Client: The target is an archaeal very short patch repair endonuclease: MVSRSPPASSPAVRKVMQGNKSKDTTPELHLRYALREAGFPGYRLHWRISDEEGRYVCRPDISYPGRKLAIFVHGCFWHRCQKCNLPMPKTNQEYWKDKFTRNQIRDSRKRSEIERLGWKVLVIWECELKNLQMDELVRSIPT

The starting nanobody is: EVQLVESGGGVVQPGGSLRLSCVASRITYFLQGMAWYRQTPGNQRDWLATISIFGRTNYADSVKGRFTVSRDNAKNTVYLQMNSLRPEDTALYYCRDDLYGYWGQGTLVTVSS

The two are predicted to dock like this:
């Protein structure tokens, strides 16, 4: 029997719960809810993917280890979503250009490594989660 | 390291149709959000259409109603169906990966009498 968390009883407790909900009601939480509704409830959070020698590779936002599916939710600013095409910060542009480039290289290397280990990678942009429909989600899941 | 591969280009008469395909060179690379572009000599690449991993589409006004982007995730392929082709549609057509910005080599479409 799963015990229920108590109701918030003070401003401090309420703030912590709202903070957790804000972090958990981010695009990742929205996607987790949609996955359960779409018939894919068995995901793991922060599942550690290791290489053949046990060395750390990554922890996807959402994973299905049994079918080796890793799901990443990308913020549109930090991962440079072409659809949103958000402007770069106007100051320190060389710093930001380098930072985004390094992020992209790191992401690509992690993806290549887990794909070599037999995982499929699904990347979902934050902007794509707005008004997500179940049939859209079902069709996006690799088999 | 990943290269996108376009195919399906060719020569067609005005009013004709073509279907372009885009796949990844590495079989383990599952296609994400993708976009189609085209380029004529001396010009920058023009955005035509975008399709998300969820199949949501968006189109440039110049091709809306004539071009349809679609995907078949079971085949890991994205398509561009081009109908009612016009001479001004003659261009090198590229698909582009939204995640890392990978491009393909392009496939040539020529619309002429």
């Amino acid at each position: 029997m799963v015990s229920r968390s108590p109701p918030a009883s003070s401003p401090a407790v309420r703030k912590v719960m709202q903070g957790n909900k804000s972090k958990d009601t981010t695009p990742e939480l929205h996607l987790r809810y949609a996955l359960r509704e779409a018939g894919f409830p068995g995901y793991r959070l922060h599942w550690r993917i290791s290489d053949e020698e046990g060395r750390y590779v990554c922890r996807p936002d959402i994973s299905y280890p049994g079918r080796k599916l890793a799901i990443f939710v990308h913020g549109c600013f930090w991962h440079r979503c072409q659809k949103c095409n958000l402007p770069m910060p106007k100051t320190n542009q060389e710093y930001w250009k380098d930072k985004f480039t390094r992020n992209q290289i790191r992401d690509s290397r992690k993806r290549s490594e887990i794909e070599r280990l037999g995982w499929k990678v699904l990347v979902i942009w934050e902007c794509e989660l707005k008004n997500l429909q179940m049939d859209e989600l079902v069709r996006s899941i690799p088999t | 390291e990943v290269q996108l591969v376009e195919s399906g280009g060719g020569v067609v008469q005005p009013g004709g149709s073509l279907r372009l395909s885009c796949v990844a060179s590495r079989i383990t690379y599952f296609l994400q959000g993708m976009a189609w572009y085209r380029q004529t000599p001396g010009n920058q690449r023009d955005w035509l259409a975008t399709i998300s991993i969820f199949g949501r589409t968006n189109y440039a006004d110049s091709v809306k109603g004539r071009f349809t982007v679609s995907r078949d995730n079971a085949k890991n392929t994205v398509y561009l169906q081009m109908n009612s082709l016009r001479p001004e549609d003659t261009a090198l057509y590229y698909c582009r990966d939204d995640l890392y910005g990978y491009w393909g080599q392009g496939t040539l479409v020529t619309v002429s009498s």

Where do they meet?

Consultant: Everything said here about structures and binding is computed, not measured. Numbering is sequential along each chain, not by an antibody scheme. The binder's CDR1 lies along the target strand from Lys120 to Trp125. CDR2 covers a hydrophobic patch around target Ile124, Leu132 and Leu137, while CDR3 reaches the helix carrying Ser108 and Arg111.

Client: What does Leu99→Ala do in CDR3?

Consultant: Leu99 rests against target Val123 and Trp125. With alanine, the modelled interaction gets stronger, and the replacement is kept. Ala99 still touches Val123, and its backbone hydrogen-bonds to target Arg111, while binder Tyr100 reaches target Glu115. CDR1 loses contacts with Arg111, so the smaller side chain may let the loops settle differently.

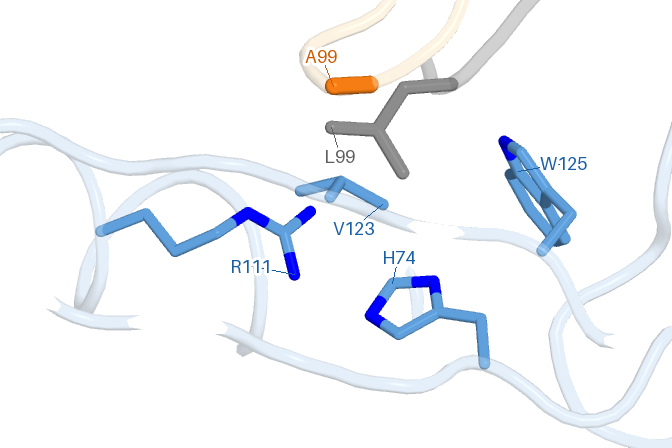
Leu99→Ala near target Arg111, Val123 and Trp125, with the old side chain gray, the new one orange and target residues blue. Throughout, dashed lines are the polar contacts of just the one model drawn; a bond that most other predictions lack is treated as absent in the text.

Client: And Thr57→Ala in CDR2?

Consultant: Thr57 has no lasting contact with the target. The variant ranks about the same, so threonine stays. Alanine makes no steady contact either, which probably explains the indifference, although neighbouring Arg56 loses a hydrogen bond to the backbone of target Glu128.

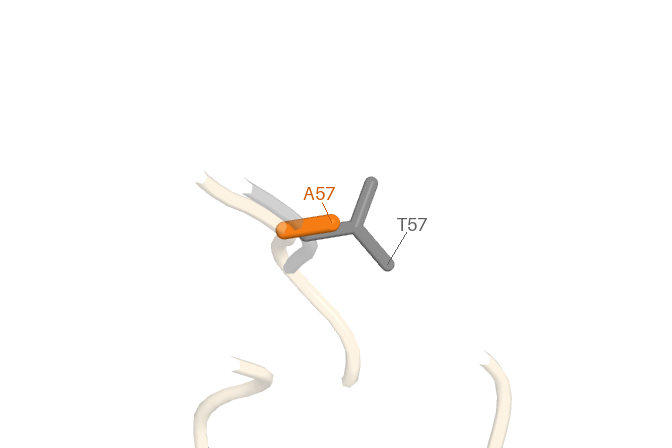
Thr57→Ala, with no target residue near enough to draw.

Client: What about Tyr100→Asn in CDR3?

Consultant: Tyr100 lies against target Arg111 and Glu115 and hydrogen-bonds to the latter. The modelled interface deteriorates sharply, and tyrosine is retained. Asn100 touches only Arg111, and binder Ala99 and Tyr102 lose their hydrogen bonds to the helix. At this stage, the loop seems to rely on a large ring for support.

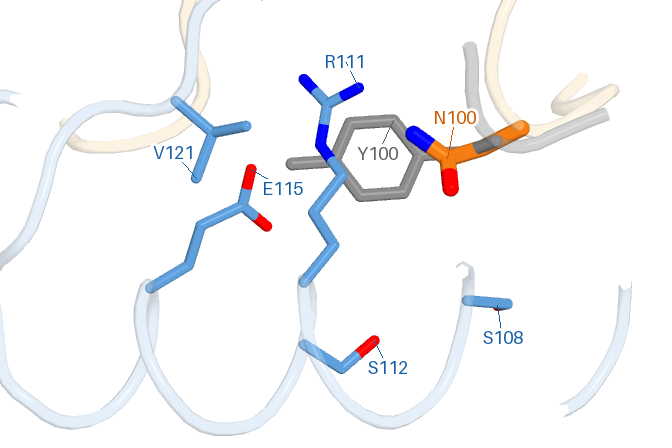
Tyr100→Asn beside target Arg111, Ser112 and Glu115.

Client: How does Ile53→Trp fare in CDR2?

Consultant: Ile53 touches target Ile124, and its backbone hydrogen-bonds to Ser140. The variant is a far poorer predicted binder and is dropped. It cannot be placed reliably on the target, so its contacts are unknown. Tryptophan may simply be too bulky here.

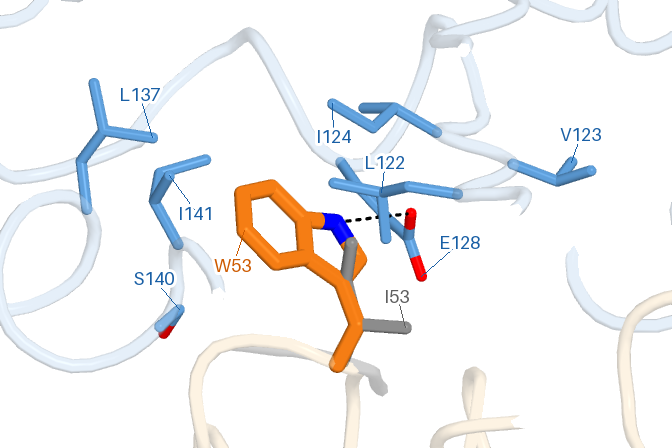
Ile53→Trp among target Leu122, Ile124 and Ser140.

Client: What happens with Phe30→Tyr in CDR1?

Consultant: Phe30 sits against target Leu122 and Pro142. The predicted effect is positive, making this the best design so far. Tyr30 preserves both contacts and adds a hydrogen bond to the backbone of target Ser140, a plausible source of the gain.

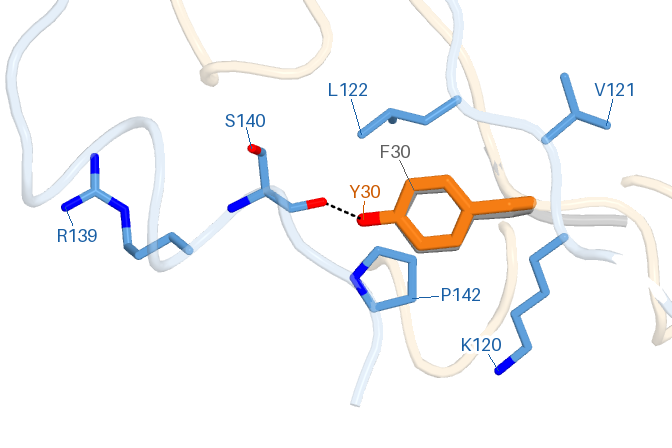
Phe30→Tyr near target Leu122, Ser140 and Pro142.

Client: Suppose Ile53→Tyr, Ala99→Gly and Tyr100→Asp come together?

Consultant: Ile53 now touches target Leu122 and Ile124, Ala99 meets Val123 and Arg111, and Tyr100 meets Arg111 and Glu115. This variant ranks far worse and is discarded. No dependable binding arrangement emerges. Crowding at 53, a looser backbone at 99 or a negative charge near Glu115 could each contribute.

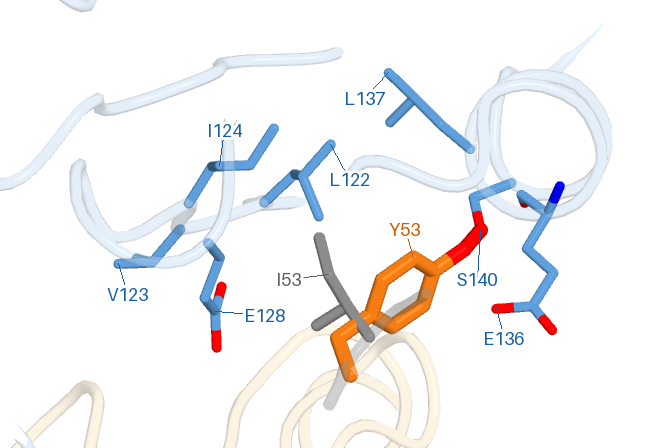
Ile53→Tyr beside target Leu122, Ile124 and Ser140.

Client: And Thr28→Glu, Tyr30→Phe and Gly101→Ser?

Consultant: In CDR1, Thr28 only grazes target Glu115, Trp119 and Lys120, while Tyr30 has its bond to Ser140. Gly101 in CDR3 has no stable partner. The predicted effect is neutral, and none is adopted. Ser101 hydrogen-bonds to target Ser108 and Arg111, but position 30 loses its bond and binder Tyr100 lets go of Arg111 and Glu115. Gains and losses may cancel.

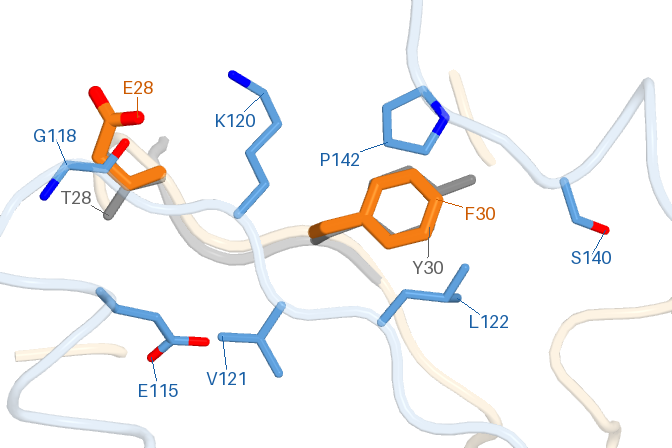
Tyr30→Phe and Thr28→Glu with target Glu115, Lys120, Leu122 and Ser140.

Client: What does Arg26→Gly do in CDR1?

Consultant: Arg26 forms a salt bridge with target Glu115. The modelled interaction is essentially unchanged, so the best design so far stands. Glycine gives up the bridge, but binder Thr28 now bonds to the backbone of Glu115 and touches target Gly118, perhaps compensating.

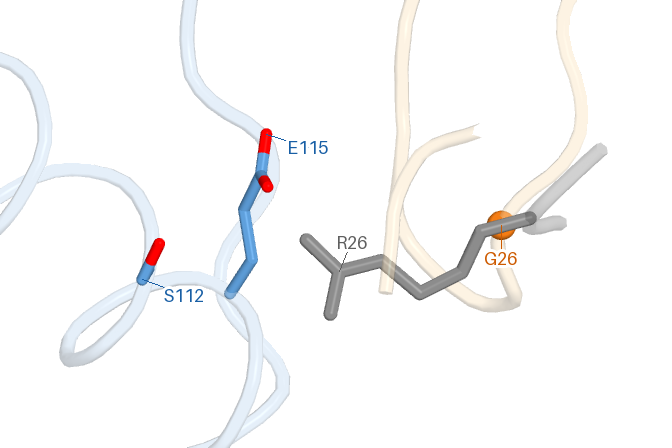
Arg26→Gly near target Ser112 and Glu115.

Client: How about Tyr100→Phe?

Consultant: Tyr100 leans on target Arg111 and hydrogen-bonds to Glu115. The variant ranks level with the best design so far and is not taken up. Phe100 lacks the hydrogen bond but contacts target Arg111, Val121 and Val123. The hydroxyl appears dispensable when a ring remains to pack.

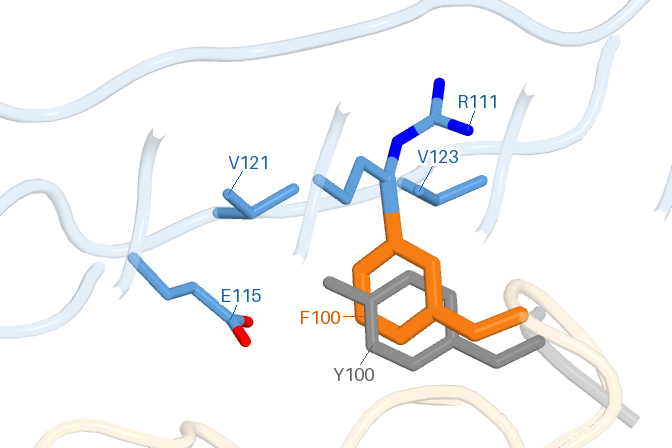
Tyr100→Phe among target Arg111, Glu115, Val121 and Val123.

Client: What of Thr28→Glu, Gln32→Asn and Gly101→Ser?

Consultant: Gln32 in CDR1 hydrogen-bonds to the backbone of target Val121 and Val123, whereas Thr28 and Gly101 offer little contact. The modelled interface improves, and all three are carried forward. The shorter Asn32 keeps both bonds and also touches target Leu122. Glu28 lies against target Glu115, Ser101 bonds to Ser108, and binder Asp97 gains a salt bridge with target Arg111. The fit to both strand and helix seems closer, but no single replacement can take the credit.

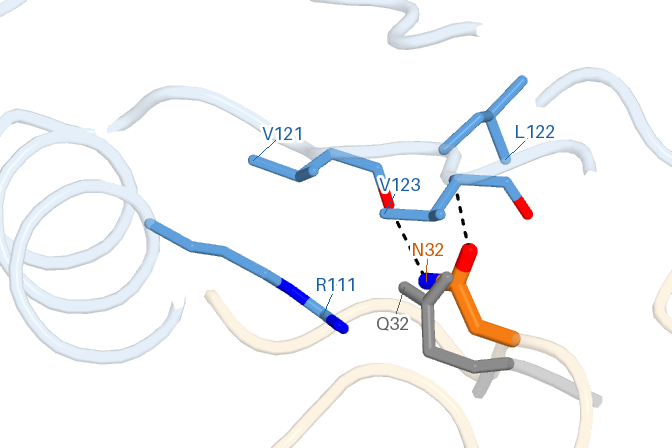
Gln32→Asn beside target Arg111, Val121, Leu122 and Val123.

Client: What follows from Tyr30→Phe, Phe54→His and Ala99→Lys?

Consultant: Phe54 in CDR2 nestles among target Ile124, Glu128, Leu132, Glu136, Leu137 and Ser140. Tyr30 contacts target Lys120, Leu122, Ser140 and Pro142, and Ala99 touches Val123. The predicted effect is strongly negative, and the set is rejected. The binder's position becomes uncertain. Histidine may be too polar for the hydrophobic patch, or lysine may sit badly near target Arg111.

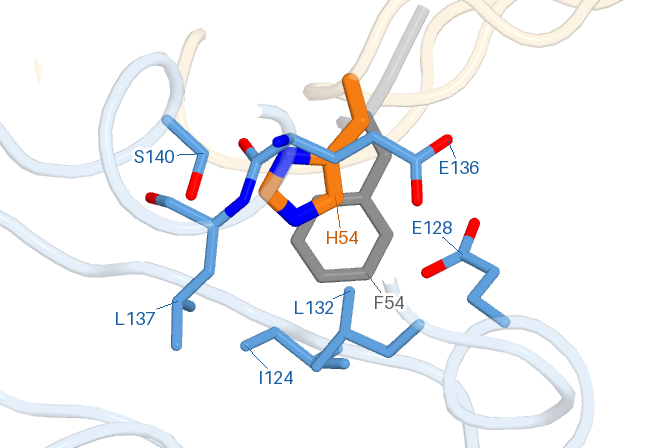
Phe54→His, laid onto the earlier design's pose, among target Ile124, Leu132 and Leu137.

Client: And Arg26→Gly, Tyr30→Phe and Ser101→Ile?

Consultant: Arg26 by now has no regular partner, Tyr30 has the contacts just described, and Ser101 bonds to target Ser108 through both backbone and side chain. This is a better predicted binder and becomes the best design so far. Ile101 keeps the backbone bond and spreads over target Gln104, Ile105 and Ser108. Phe30 holds on to Leu122 and Pro142, and Gly26 stays free. Binder Glu28 gains a salt bridge with target Lys120, and binder Glu1 a backbone bond to Ser112. The added helix packing is a likely contributor, though this variant does not isolate it.

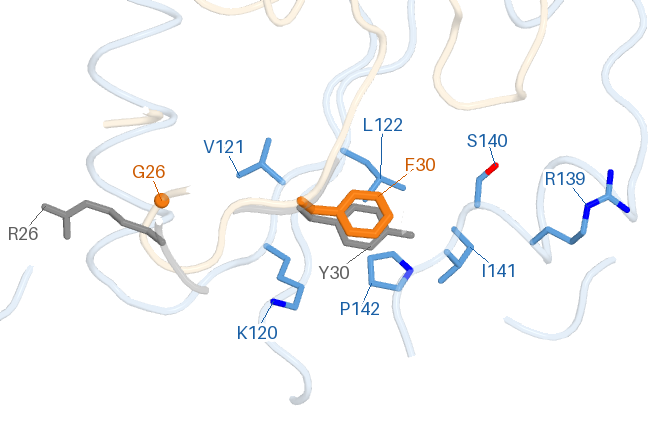
Tyr30→Phe and Arg26→Gly, with target Lys120, Leu122, Ser140 and Pro142.

Client: How do Phe30→Tyr, Phe54→Gly and Tyr100→Asn fare together?

Consultant: Phe30 touches target Leu122 and Pro142, Phe54 fills the hydrophobic patch, and Tyr100 now spans target Ser108, Arg111, Ser112 and Glu115. The modelled interaction gets much weaker, so none is kept. Tyr30 regains its Ser140 bond, but Gly54 only brushes target Glu136 and Leu137, and Asn100 bonds just to Ser108. Binder Arg56 also loses bonds to target Glu128 and Lys130. Emptying the patch is a reasonable suspect, though the effects are entangled.

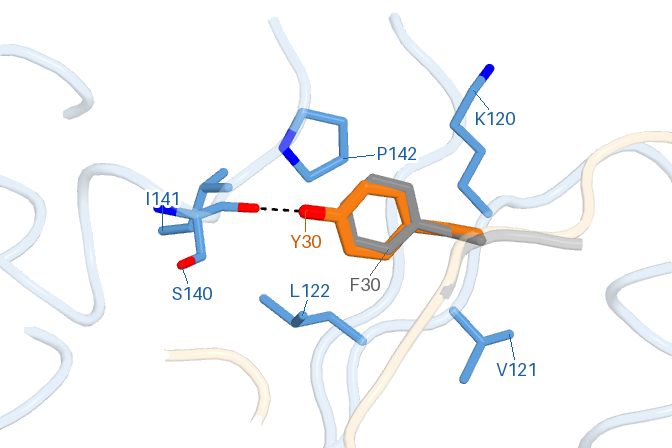
Phe30→Tyr beside target Leu122, Ser140 and Pro142.

Client: What about Ile101→Glu?

Consultant: Ile101 covers target Gln104, Ile105 and Ser108. The variant ranks worse, and isoleucine stays. Glu101 retains the backbone bond to Ser108 but loses the packing, and binder Glu1 and Tyr100 lose hold of target Ser112. This stretch of helix seems to suit a hydrophobic side chain better than an acidic one.

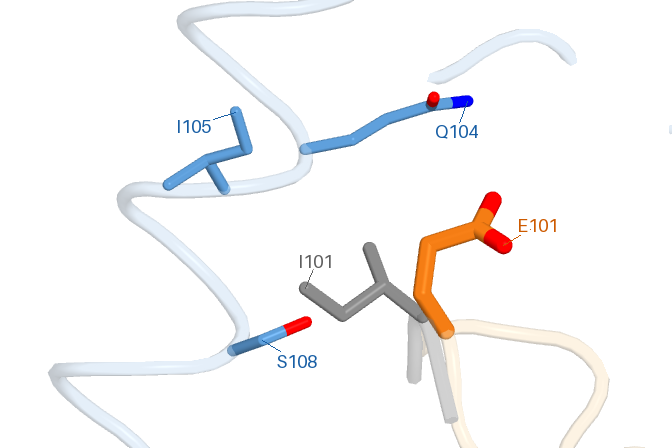
Ile101→Glu facing target Gln104, Ile105 and Ser108.

Client: And Tyr100→Asn alone, on the present design?

Consultant: Tyr100 lies along the target helix, hydrogen-bonding to Ser112 and Glu115. The ranking hardly moves, and tyrosine remains. Asn100 bonds only to target Ser108, while binder Ala99 picks up Trp125. The same replacement is very costly in the earlier design, so newer contacts, such as those of binder Asp97 and Ile101, may now hold CDR3 in place. It also points more firmly to Phe54→Gly as the damaging part of the triple variant containing both.

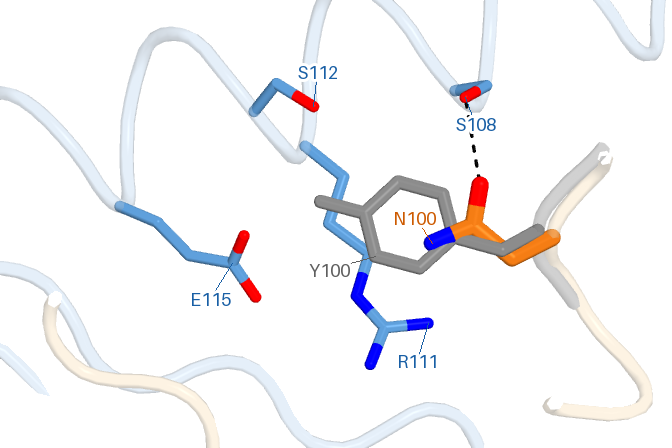
Tyr100→Asn along target Ser108, Arg111, Ser112 and Glu115.

Client: What do Ser52→Ala, Arg56→Met and Asp97→Val do?

Consultant: In CDR2, Ser52 touches target Glu128, while Arg56 bonds to the backbone of Glu128, Lys130 and Asn131 and pairs with Glu136. Asp97 in CDR3 pairs with target Arg111. The modelled interface deteriorates greatly, and the variant is set aside. Ala52 still touches Glu128, but Met56 merely rests against Glu128 and Asn131, and Val97 scarcely reaches Arg111. Losing the hydrogen bonds and salt bridges probably explains the drop, though the blame cannot be apportioned.

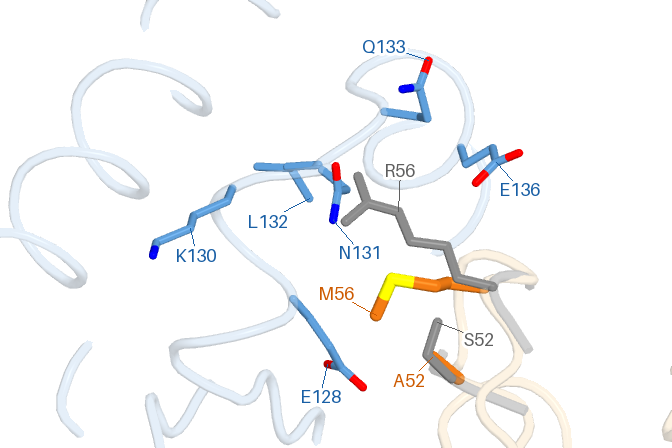
Arg56→Met and Ser52→Ala near target Glu128, Lys130, Asn131 and Glu136.

Client: Which design comes out best overall?

Consultant: The one carrying Arg26→Gly, Thr28→Glu, Gln32→Asn, Leu99→Ala and Gly101→Ile. It is a far better predicted binder than the start, with a confidently modelled interface: EVQLVESGGGVVQPGGSLRLSCVASGIEYFLNGMAWYRQTPGNQRDWLATISIFGRTNYADSVKGRFTVSRDNAKNTVYLQMNSLRPEDTALYYCRDDAYIYWGQGTLVTVSS

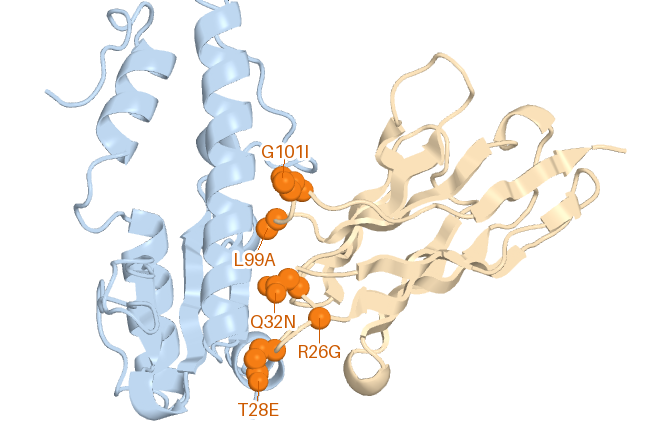
The whole final complex, with the target pale blue, the binder pale orange and side chains that differ from the start as orange spheres.

Client: So what does this target want from a binder?

Consultant: In CDR2, the predictions favor phenylalanine at 54 for the hydrophobic patch and arginine at 56 for the target's backbone and Glu136, although both are only replaced in combinations. Position 53 suits a moderate hydrophobic side chain such as isoleucine.

In CDR1, they favor an aromatic ring at 30 against target Leu122 and Pro142, and an amide at 32 bonding to the strand's backbone. Glutamate at 28 can pair with target Lys120.

In CDR3, they favor a small alanine at 99, a hydrophobic residue at 101 against the helix and, less certainly, an acid at 97 facing target Arg111. A ring at 100 is the safer choice, though it seems to matter less once the loop has other anchors.

The predictions argue against tryptophan at 53 and glutamate at 101. From combined replacements, they also caution against tyrosine at 53, a tiny or polar residue at 54, and stripping the charges from 56 and 97.